User: The target is bacterial large ribosomal subunit protein uL23: MKDLYQVIRRPVVTEKSERLGAKENSVVFEVHRQATKHDIQRAVEKIFNVKVKRVRTLRMAKKRRRIQRGYALKKPSWKKAVVTLAEGHRIDFYEGVKA

The starting nanobody is: EVQLLESGGGLVQPGGSLRLSCAASGFTSDRYIESWVRQAPGKGPEWVSGISDSGGSTYYADSVKGRFTISRDNSKNTLYLQMNSLRAEDTAVYYCARALLLDDWLVQVYRGQGTLVTVSS

Predicted structure:
Amino acid sequence: MKDLYQVIRRPVVTEKSERLGAKENSVVFEVHRQATKHDIQRAVEKIFNVKVKRVRTLRMAKKRRRIQRGYALKKPSWKKAVVTLAEGHRIDFYEGVKA
Amino acid sequence: EVQLLESGGGLVQPGGSLRLSCAASGFTSDRYIESWVRQAPGKGPEWVSGISDSGGSTYYADSVKGRFTISRDNSKNTLYLQMNSLRAEDTAVYYCARALLLDDWLVQVYRGQGTLVTVSS
Repeated sequence: MKDLYQVIRRPVVTEKSERLGAKENSVVFEVHRQATKHDIQRAVEKIFNVKVKRVRTLRMAKKRRRIQRGYALKKPSWKKAVVTLAEGHRIDFYEGVKA
Repeated sequence: EVQLLESGGGLVQPGGSLRLSCAASGFTSDRYIESWVRQAPGKGPEWVSGISDSGGSTYYADSVKGRFTISRDNSKNTLYLQMNSLRAEDTAVYYCARALLLDDWLVQVYRGQGTLVTVSS
């Protein structure tokens, strides 16, 4: 994975991920499916100018949602990365930027 | 290393105006949204405004729309925030920042030291 900006897709911000951040100094990202733990660590360290203590990855199952006539695919399968930052390092997120 | 230096803060009466400046030096990327973020005493940081690296799109928080104007002088590599019709609730430390837009989220990459704006009688 050569372009570091292709590795990190988006932050994942939920009540669970926010508690994880408070307890373990971890941030959660959706990442490129082919990204390795090394790719993710490199990308986070270089892009956000932080040191990473460890990376955990999980493959998340696709989700479907009930609709008027059955089910529609709400979210395809994706790769989740939980990135634990070294002490004294953090990444800030802001939701809802609109043109 | 990127360095961001804010200036132009101060004490101003309600209804007044102030213009903030942010000088940038060092390496930067055209992937960033150039931004202003503020933090009022005892509160968490709040995104205020952003401008795309192409200069074609500007973004404002609802709380400042119509009162604040973001702009950039590419020849001086300087970001501006014109603040009009200031209110007491605009009192905060204002930071200029660089952020990546990832889906619906801005992720802050760099931030300056901040400049204090106090709006008080």

Where do they meet?

Expert: With each chain numbered sequentially, the binder's CDR3 pairs backbone to backbone with target Asp92, Tyr94 and Gly96, and covers a largely hydrophobic surface including Pro11, Phe48 and Phe93. All structures and binding effects here come from prediction, not laboratory measurement.

User: Binder Leu100 touches target Tyr5, and Trp105 covers target Pro11, Val13, Phe93, Tyr94 and Glu95. Is the L100W, W105K mutant a stronger binder?

Expert: No, it is predicted to be weaker than its parent, the best design so far. No reliable pose emerges; lysine may suit that hydrophobic patch poorly.

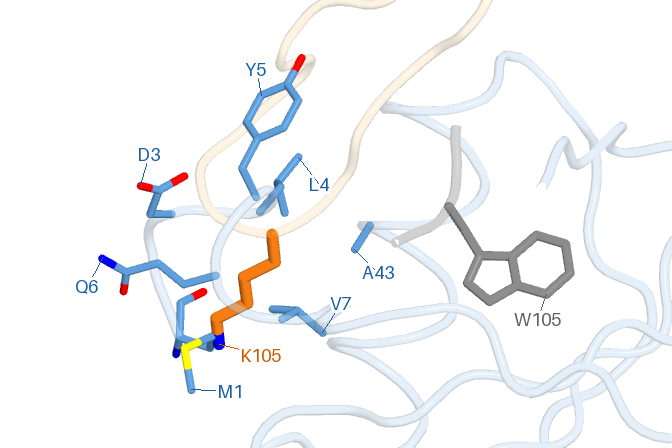
W105K (old side chain gray, new orange) overlaid on the parent pose, with target Leu4, Tyr5 and Gln6 in blue. The close-ups each come from a single predicted structure, whose polar contacts are dashed; the discussion ignores those that don't recur across predictions.

User: Binder Asp103 meets target Arg10, and Val107 meets target Phe48 and Phe93. Where does D103G with V107A stand against the parent?

Expert: Ahead in predicted binding, so it becomes the parent. Gly103 grazes target Arg9 and Arg10, while Ala107 keeps both phenylalanines. Smaller residues may let the loop settle more easily.

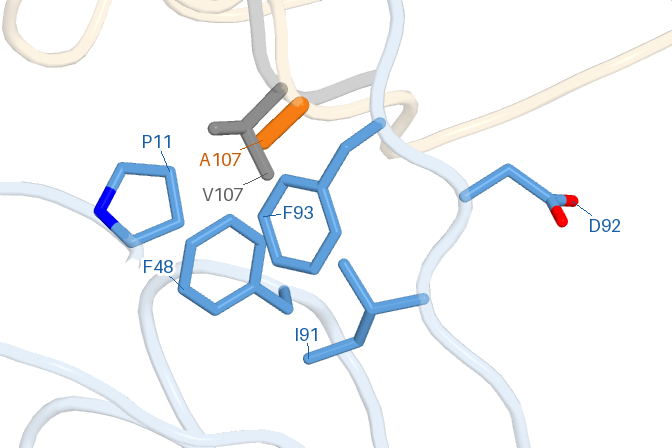
V107A with target Phe48 and Phe93.

User: Binder Tyr32 has no steady contact; Gln108 hydrogen-bonds to target Tyr94 and the Asp92 backbone. Does Y32D with Q108Y improve or spoil binding?

Expert: It spoils predicted binding badly. The placement is uncertain, but a bulky ring may disrupt glutamine's hydrogen bonding.

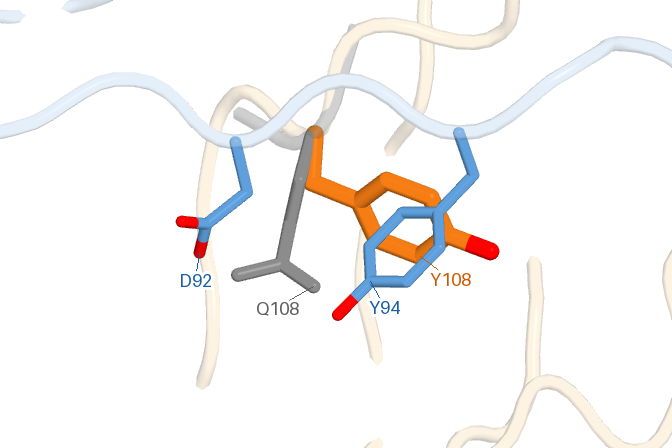
Q108Y with target Asp92 and Tyr94.

User: Binder Trp105 covers the target's Pro11 patch; Leu106 pairs with target Tyr94 and touches Val97. Should W105S with L106I go into affinity maturation?

Expert: No, computed binding suffers greatly, with no dependable pose. Serine probably cannot replace tryptophan's broad surface.

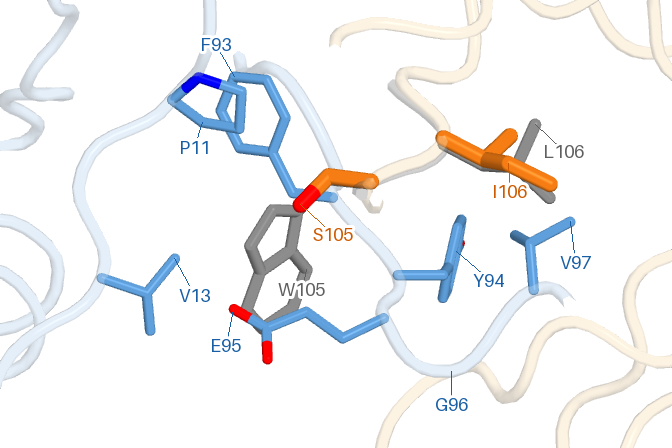
W105S and L106I with target Pro11, Tyr94 and Val97.

User: Binder Ser52 has no steady partner; Gln108 bonds to target Asp92 and Tyr94. Characterise S52N with Q108E.

Expert: Predicted binding improves, and both changes carry forward. Asn52 has no steady partner either, and Glu108 keeps both bonds despite Asp92's like charge. Binder Arg111 gains a salt bridge to Asp92, and binder Leu106 now rests against Tyr94, possibly outweighing the repulsion.

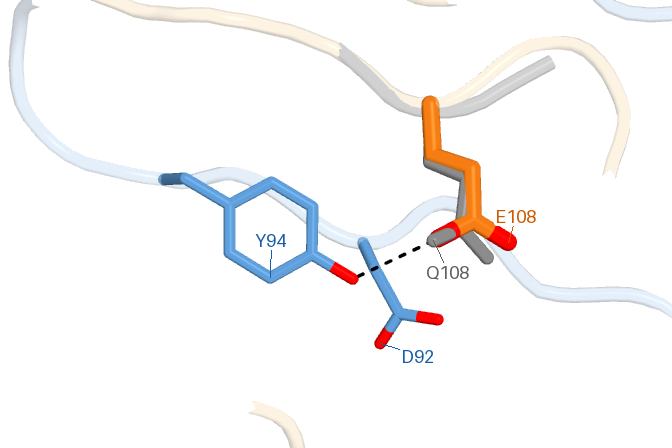
Q108E with target Asp92 and Tyr94.

User: Binder Ala99 makes no lasting contact, and Leu100 touches target Tyr5. Does the A99V, L100I mutant bind more strongly?

Expert: Yes, in the prediction, and it becomes the parent. Val99 still lacks a lasting contact, but Ile100 reaches target Phe48 as well as Tyr5. Isoleucine's branching may fit these rings better, though neither change is tested alone.

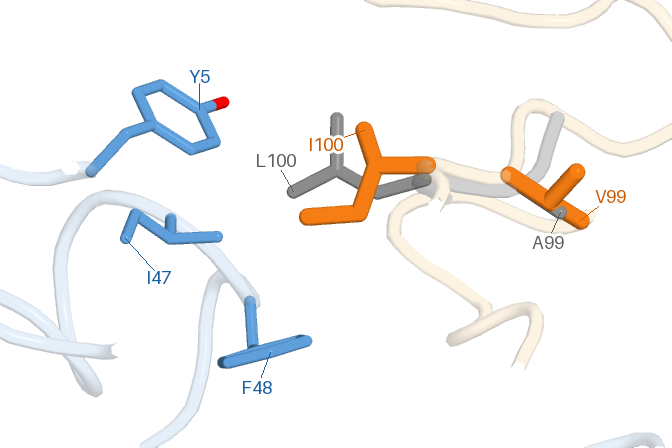
L100I and A99V with target Tyr5 and Phe48.

User: Binder Leu102 rests on target Pro11, and Ala107 on target Phe48 and Phe93. Where does L102H with A107G stand?

Expert: Far behind the parent in modelled binding, without a trustworthy pose. Adding polarity and removing a methyl group could both erode hydrophobic packing.

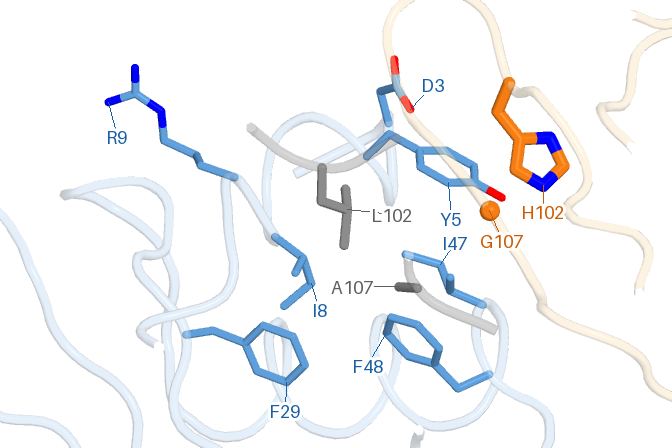
L102H and A107G overlaid on the parent pose, with target Ile8 and Phe48.

User: Binder Glu108 bonds to target Asp92 and Tyr94; Tyr110 touches target Asn49. Does E108I with Y110L help or harm binding?

Expert: It harms predicted binding severely. Ile108 keeps the backbone pairing but only packs against Tyr94, and Leu110 loses Asn49. Binder Leu102 gains target Phe48, yet binder Val37 and Trp47 leave Tyr94 and the Arg111 salt bridge breaks. A polar residue at 108 may organise this region.

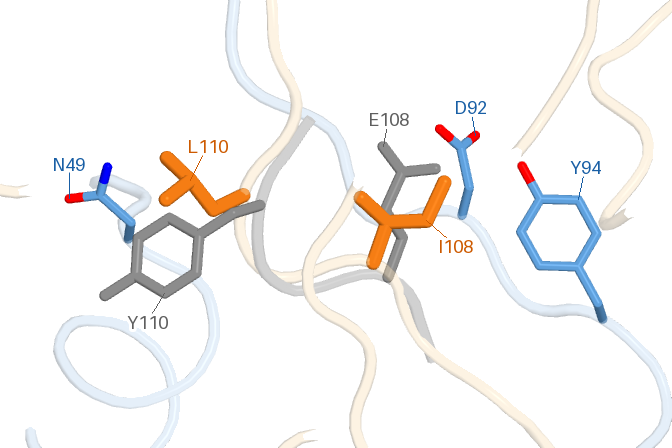
E108I and Y110L with target Asn49, Asp92 and Tyr94.

User: Binder Gly103 skims target Arg9 and Arg10; Val109 skims target Ile47, Phe48 and Asn49. Does G103E with V109I belong in affinity maturation?

Expert: No, expected binding drops sharply. No clear pose forms, and such light contacts don't explain why.

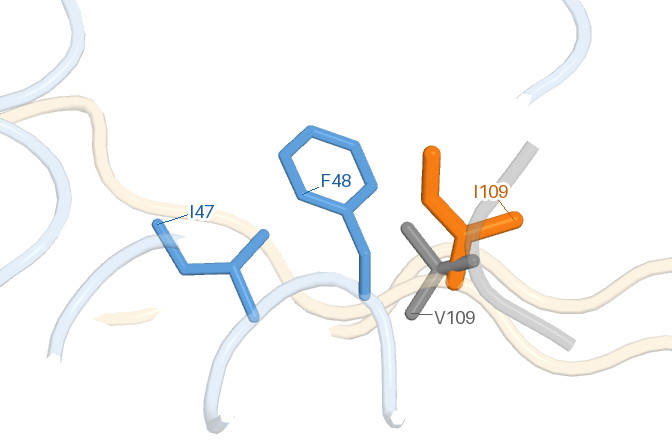
V109I overlaid on the parent pose, with target Ile47 and Phe48.

User: Binder Leu102 and Trp105 share target Pro11. Characterise L102Y with W105L.

Expert: Predicted binding is greatly impaired. Tyr102 adds target Arg9 and Phe48, but binder Ile100 loses Phe48, and Leu105 holds only target Pro11 and Val13. Leucine seems too small to span the patch.

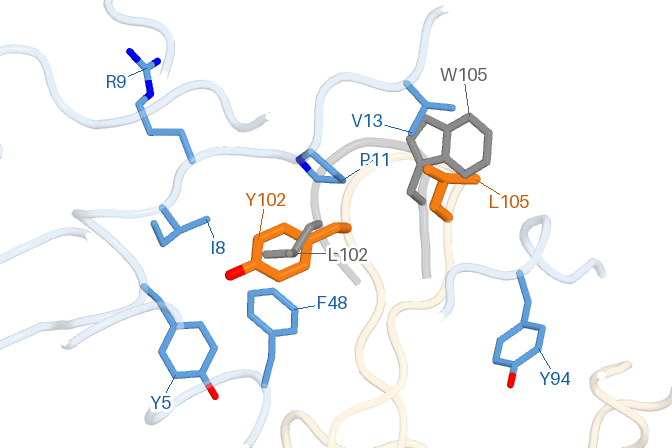
L102Y and W105L with target Arg9, Pro11, Val13 and Phe48.

User: Binder Leu102 touches target Pro11, while Leu106 lies along target Tyr94 and Gly96. Is the L102F, L106Q mutant stronger?

Expert: No, it is modelled as far weaker, with no settled placement. Crowding at 102 or lost hydrophobic contact at 106 could contribute.

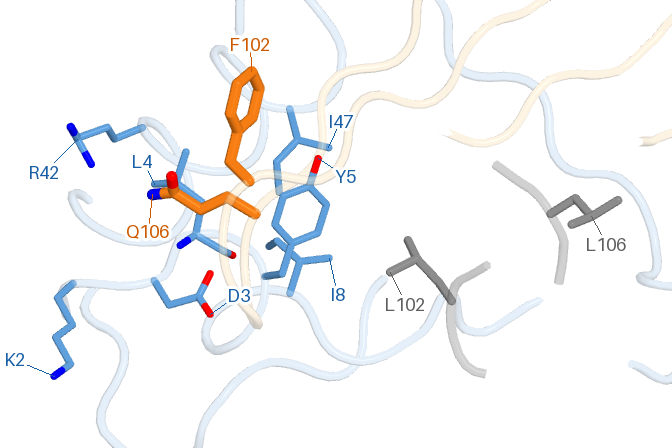
L106Q and L102F overlaid on the parent pose, with target Tyr5 and Ile8.

User: Binder Arg31 leans on target Tyr5, and Glu108 bonds to target Asp92 and Tyr94. Where does R31M with E108K rank?

Expert: Far behind the parent in predicted binding, and its pose is unresolved. Although lysine might attract target Asp92, it could also repel binder Arg111.

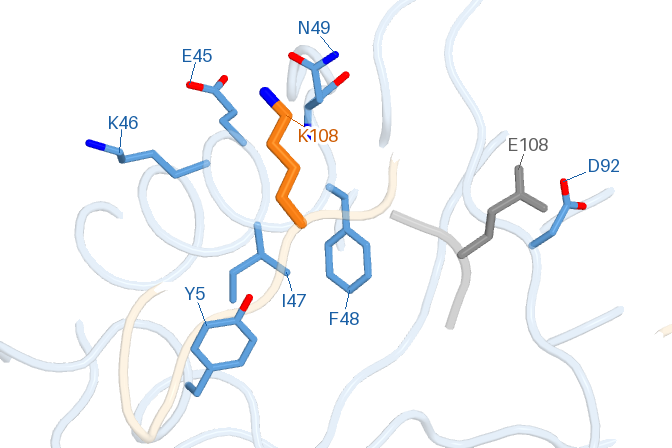
E108K overlaid on the parent pose, with target Phe48 and Asp92.

User: Binder Leu102 meets target Pro11; Asp104 pairs with the backbone of target Gly96. Does L102I with D104L improve or spoil binding?

Expert: It tends to spoil computed binding. Leu104 keeps the pairing, and Ile102 adds target Arg10 and Phe48, but binder Ile100 loses Phe48. The isoleucines may compete here.

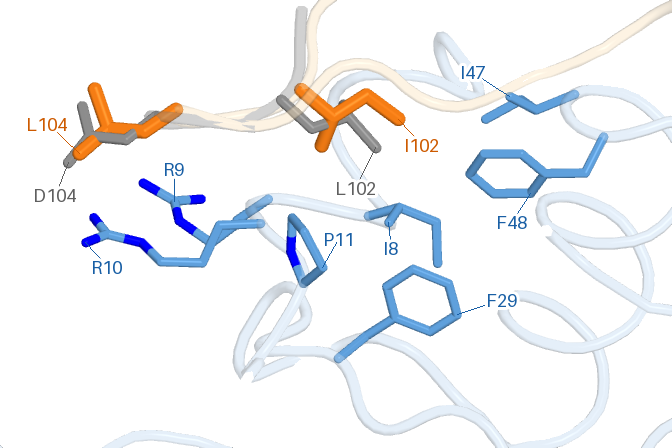
L102I and D104L with target Arg10, Pro11 and Phe48.

User: Binder Arg31 and Leu102 touch target Tyr5 and Pro11, respectively. Should R31D with L102I enter affinity maturation?

Expert: No, it is predicted to undermine binding. Asp31 only brushes Tyr5, Ile102 again adds target Arg10 and Phe48, and binder Tyr110 loses target Asn49. Both L102I mutants fall behind, suggesting that leucine's shape fits better.

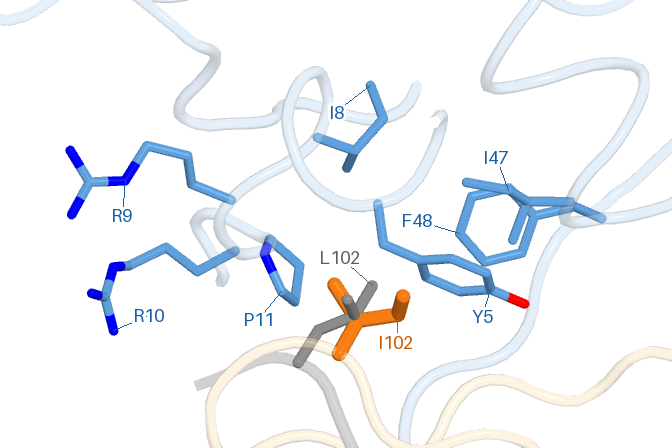
L102I with target Arg10, Pro11 and Phe48.

User: Binder Ala107 faces target Phe48 and Phe93; Glu108 bonds to target Asp92 and Tyr94. Characterise A107Y with E108Y.

Expert: Modelled binding is severely impaired, with no convincing pose. Two large rings may prevent close backbone pairing.

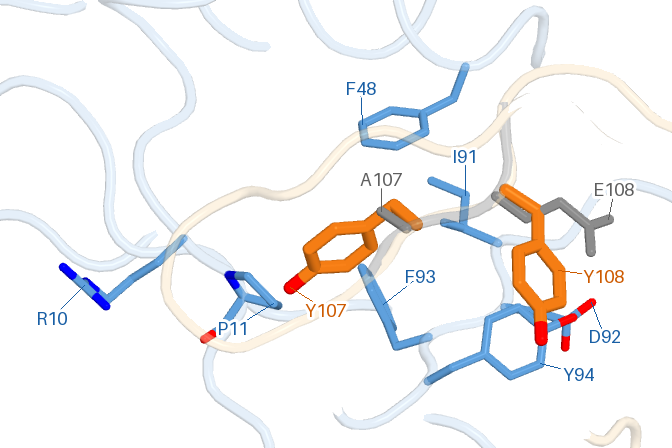
E108Y and A107Y overlaid on the parent pose, with target Phe48, Asp92 and Phe93.

User: Starting from those same contacts, is the A107V, E108K mutant a stronger binder?

Expert: No, it is predicted to be much weaker and cannot be placed reliably. The starting design accommodates Val107, so lysine is the likelier cause.

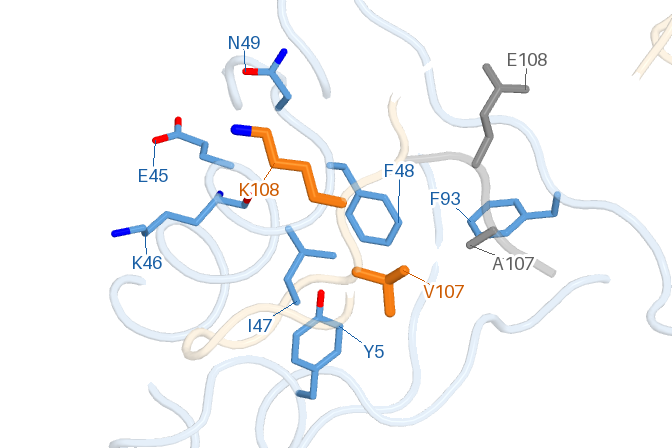
E108K and A107V overlaid on the parent pose, with target Phe48 and Phe93.

User: Binder Leu102 touches target Pro11, and Trp105 spans the surrounding patch. Where does L102W with W105Y stand?

Expert: Behind the parent in computed binding. Trp102 spreads widely, reaching target Ile8, Phe29 and Phe48, and binder Arg31 and Tyr32 gain hydrogen bonds. However, Tyr105 keeps only target Pro11 and Phe93, and binder Arg111 loses its salt bridge. The new contacts apparently fail to compensate.

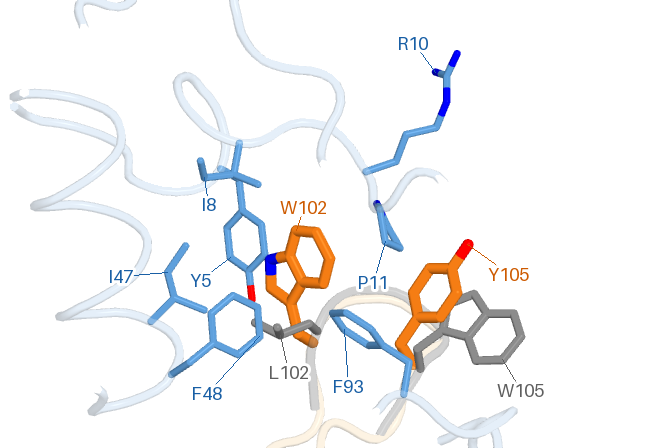
L102W and W105Y, with the parent overlaid on the new pose, beside target Ile8, Pro11 and Phe48.

User: Binder Trp105 covers that patch, while Val109 grazes target Ile47, Phe48 and Asn49. Does W105S with V109L help or harm binding?

Expert: It harms predicted binding greatly. Leu109 settles against Ile47 and Phe48, and binder Arg31 forms a salt bridge with target Asp3, but Ser105 retains only target Pro11 and binder Ile100 loses Phe48. Losing the tryptophan ring probably dominates.

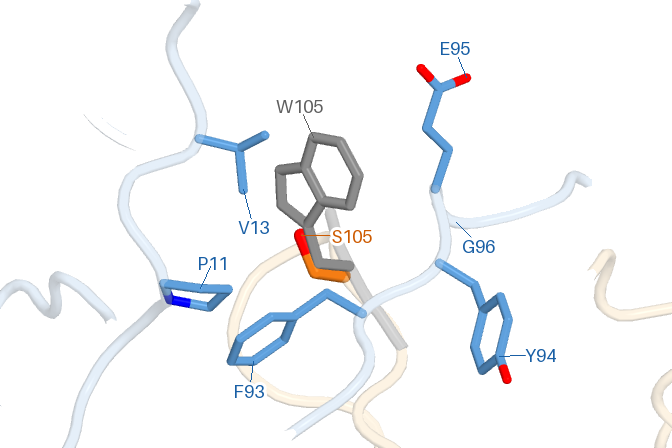
W105S with target Pro11, Val13 and Phe93.

User: Binder Ile100 contacts target Tyr5 and Phe48; Tyr110 contacts target Asn49. Should I100P with Y110F go into affinity maturation?

Expert: No, expected binding falls steeply, leaving the pose uncertain. Proline may distort the base of CDR3, though the lost hydroxyl could also matter.

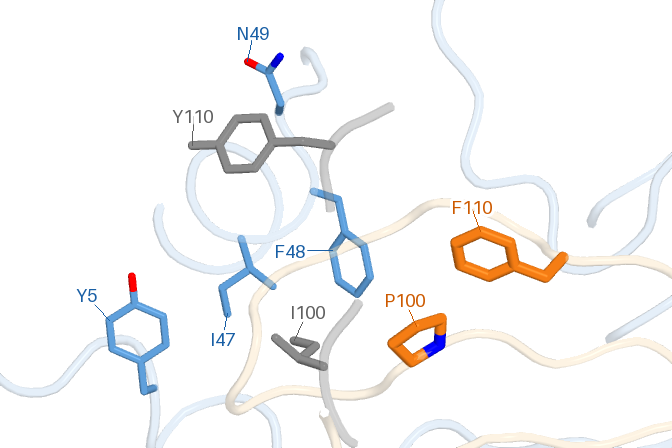
I100P and Y110F with target Tyr5, Phe48 and Asn49.

User: Which design is best overall?

Expert: The one carrying S52N, A99V, L100I, D103G, V107A and Q108E. It is predicted to bind far better than the start, with moderate confidence in its interface: EVQLLESGGGLVQPGGSLRLSCAASGFTSDRYIESWVRQAPGKGPEWVSGINDSGGSTYYADSVKGRFTISRDNSKNTLYLQMNSLRAEDTAVYYCARVILLGDWLAEVYRGQGTLVTVSS

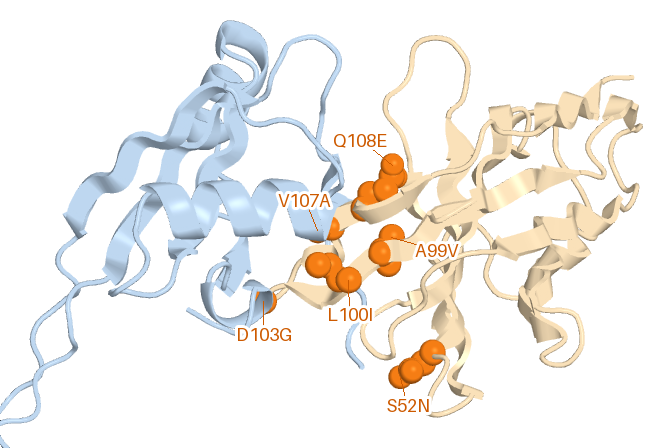
The final complex, target pale blue and binder pale orange, with changed side chains as orange spheres.

User: What does this target want from a binder?

Expert: The predictions favor backbone pairing from binder positions 104, 106 and 108 to target Gly96, Tyr94 and Asp92, with binder Val37, Pro45, Trp47 and Leu106 around Tyr94. On the hydrophobic surface, they favor a broad tryptophan at 105, leucine at 102 against target Pro11, isoleucine at 100 against target Tyr5 and Phe48, and a compact alanine at 107 together with glycine at 103. Position 108 appears to need a hydrogen-bonding side chain such as glutamate, with binder Arg111 bridging to target Asp92.

They disfavor replacing binder Trp105 or Leu102, putting lysine, tyrosine or isoleucine at 108, and placing proline at 100. Because the changes come in pairs, each single-position preference remains an inference.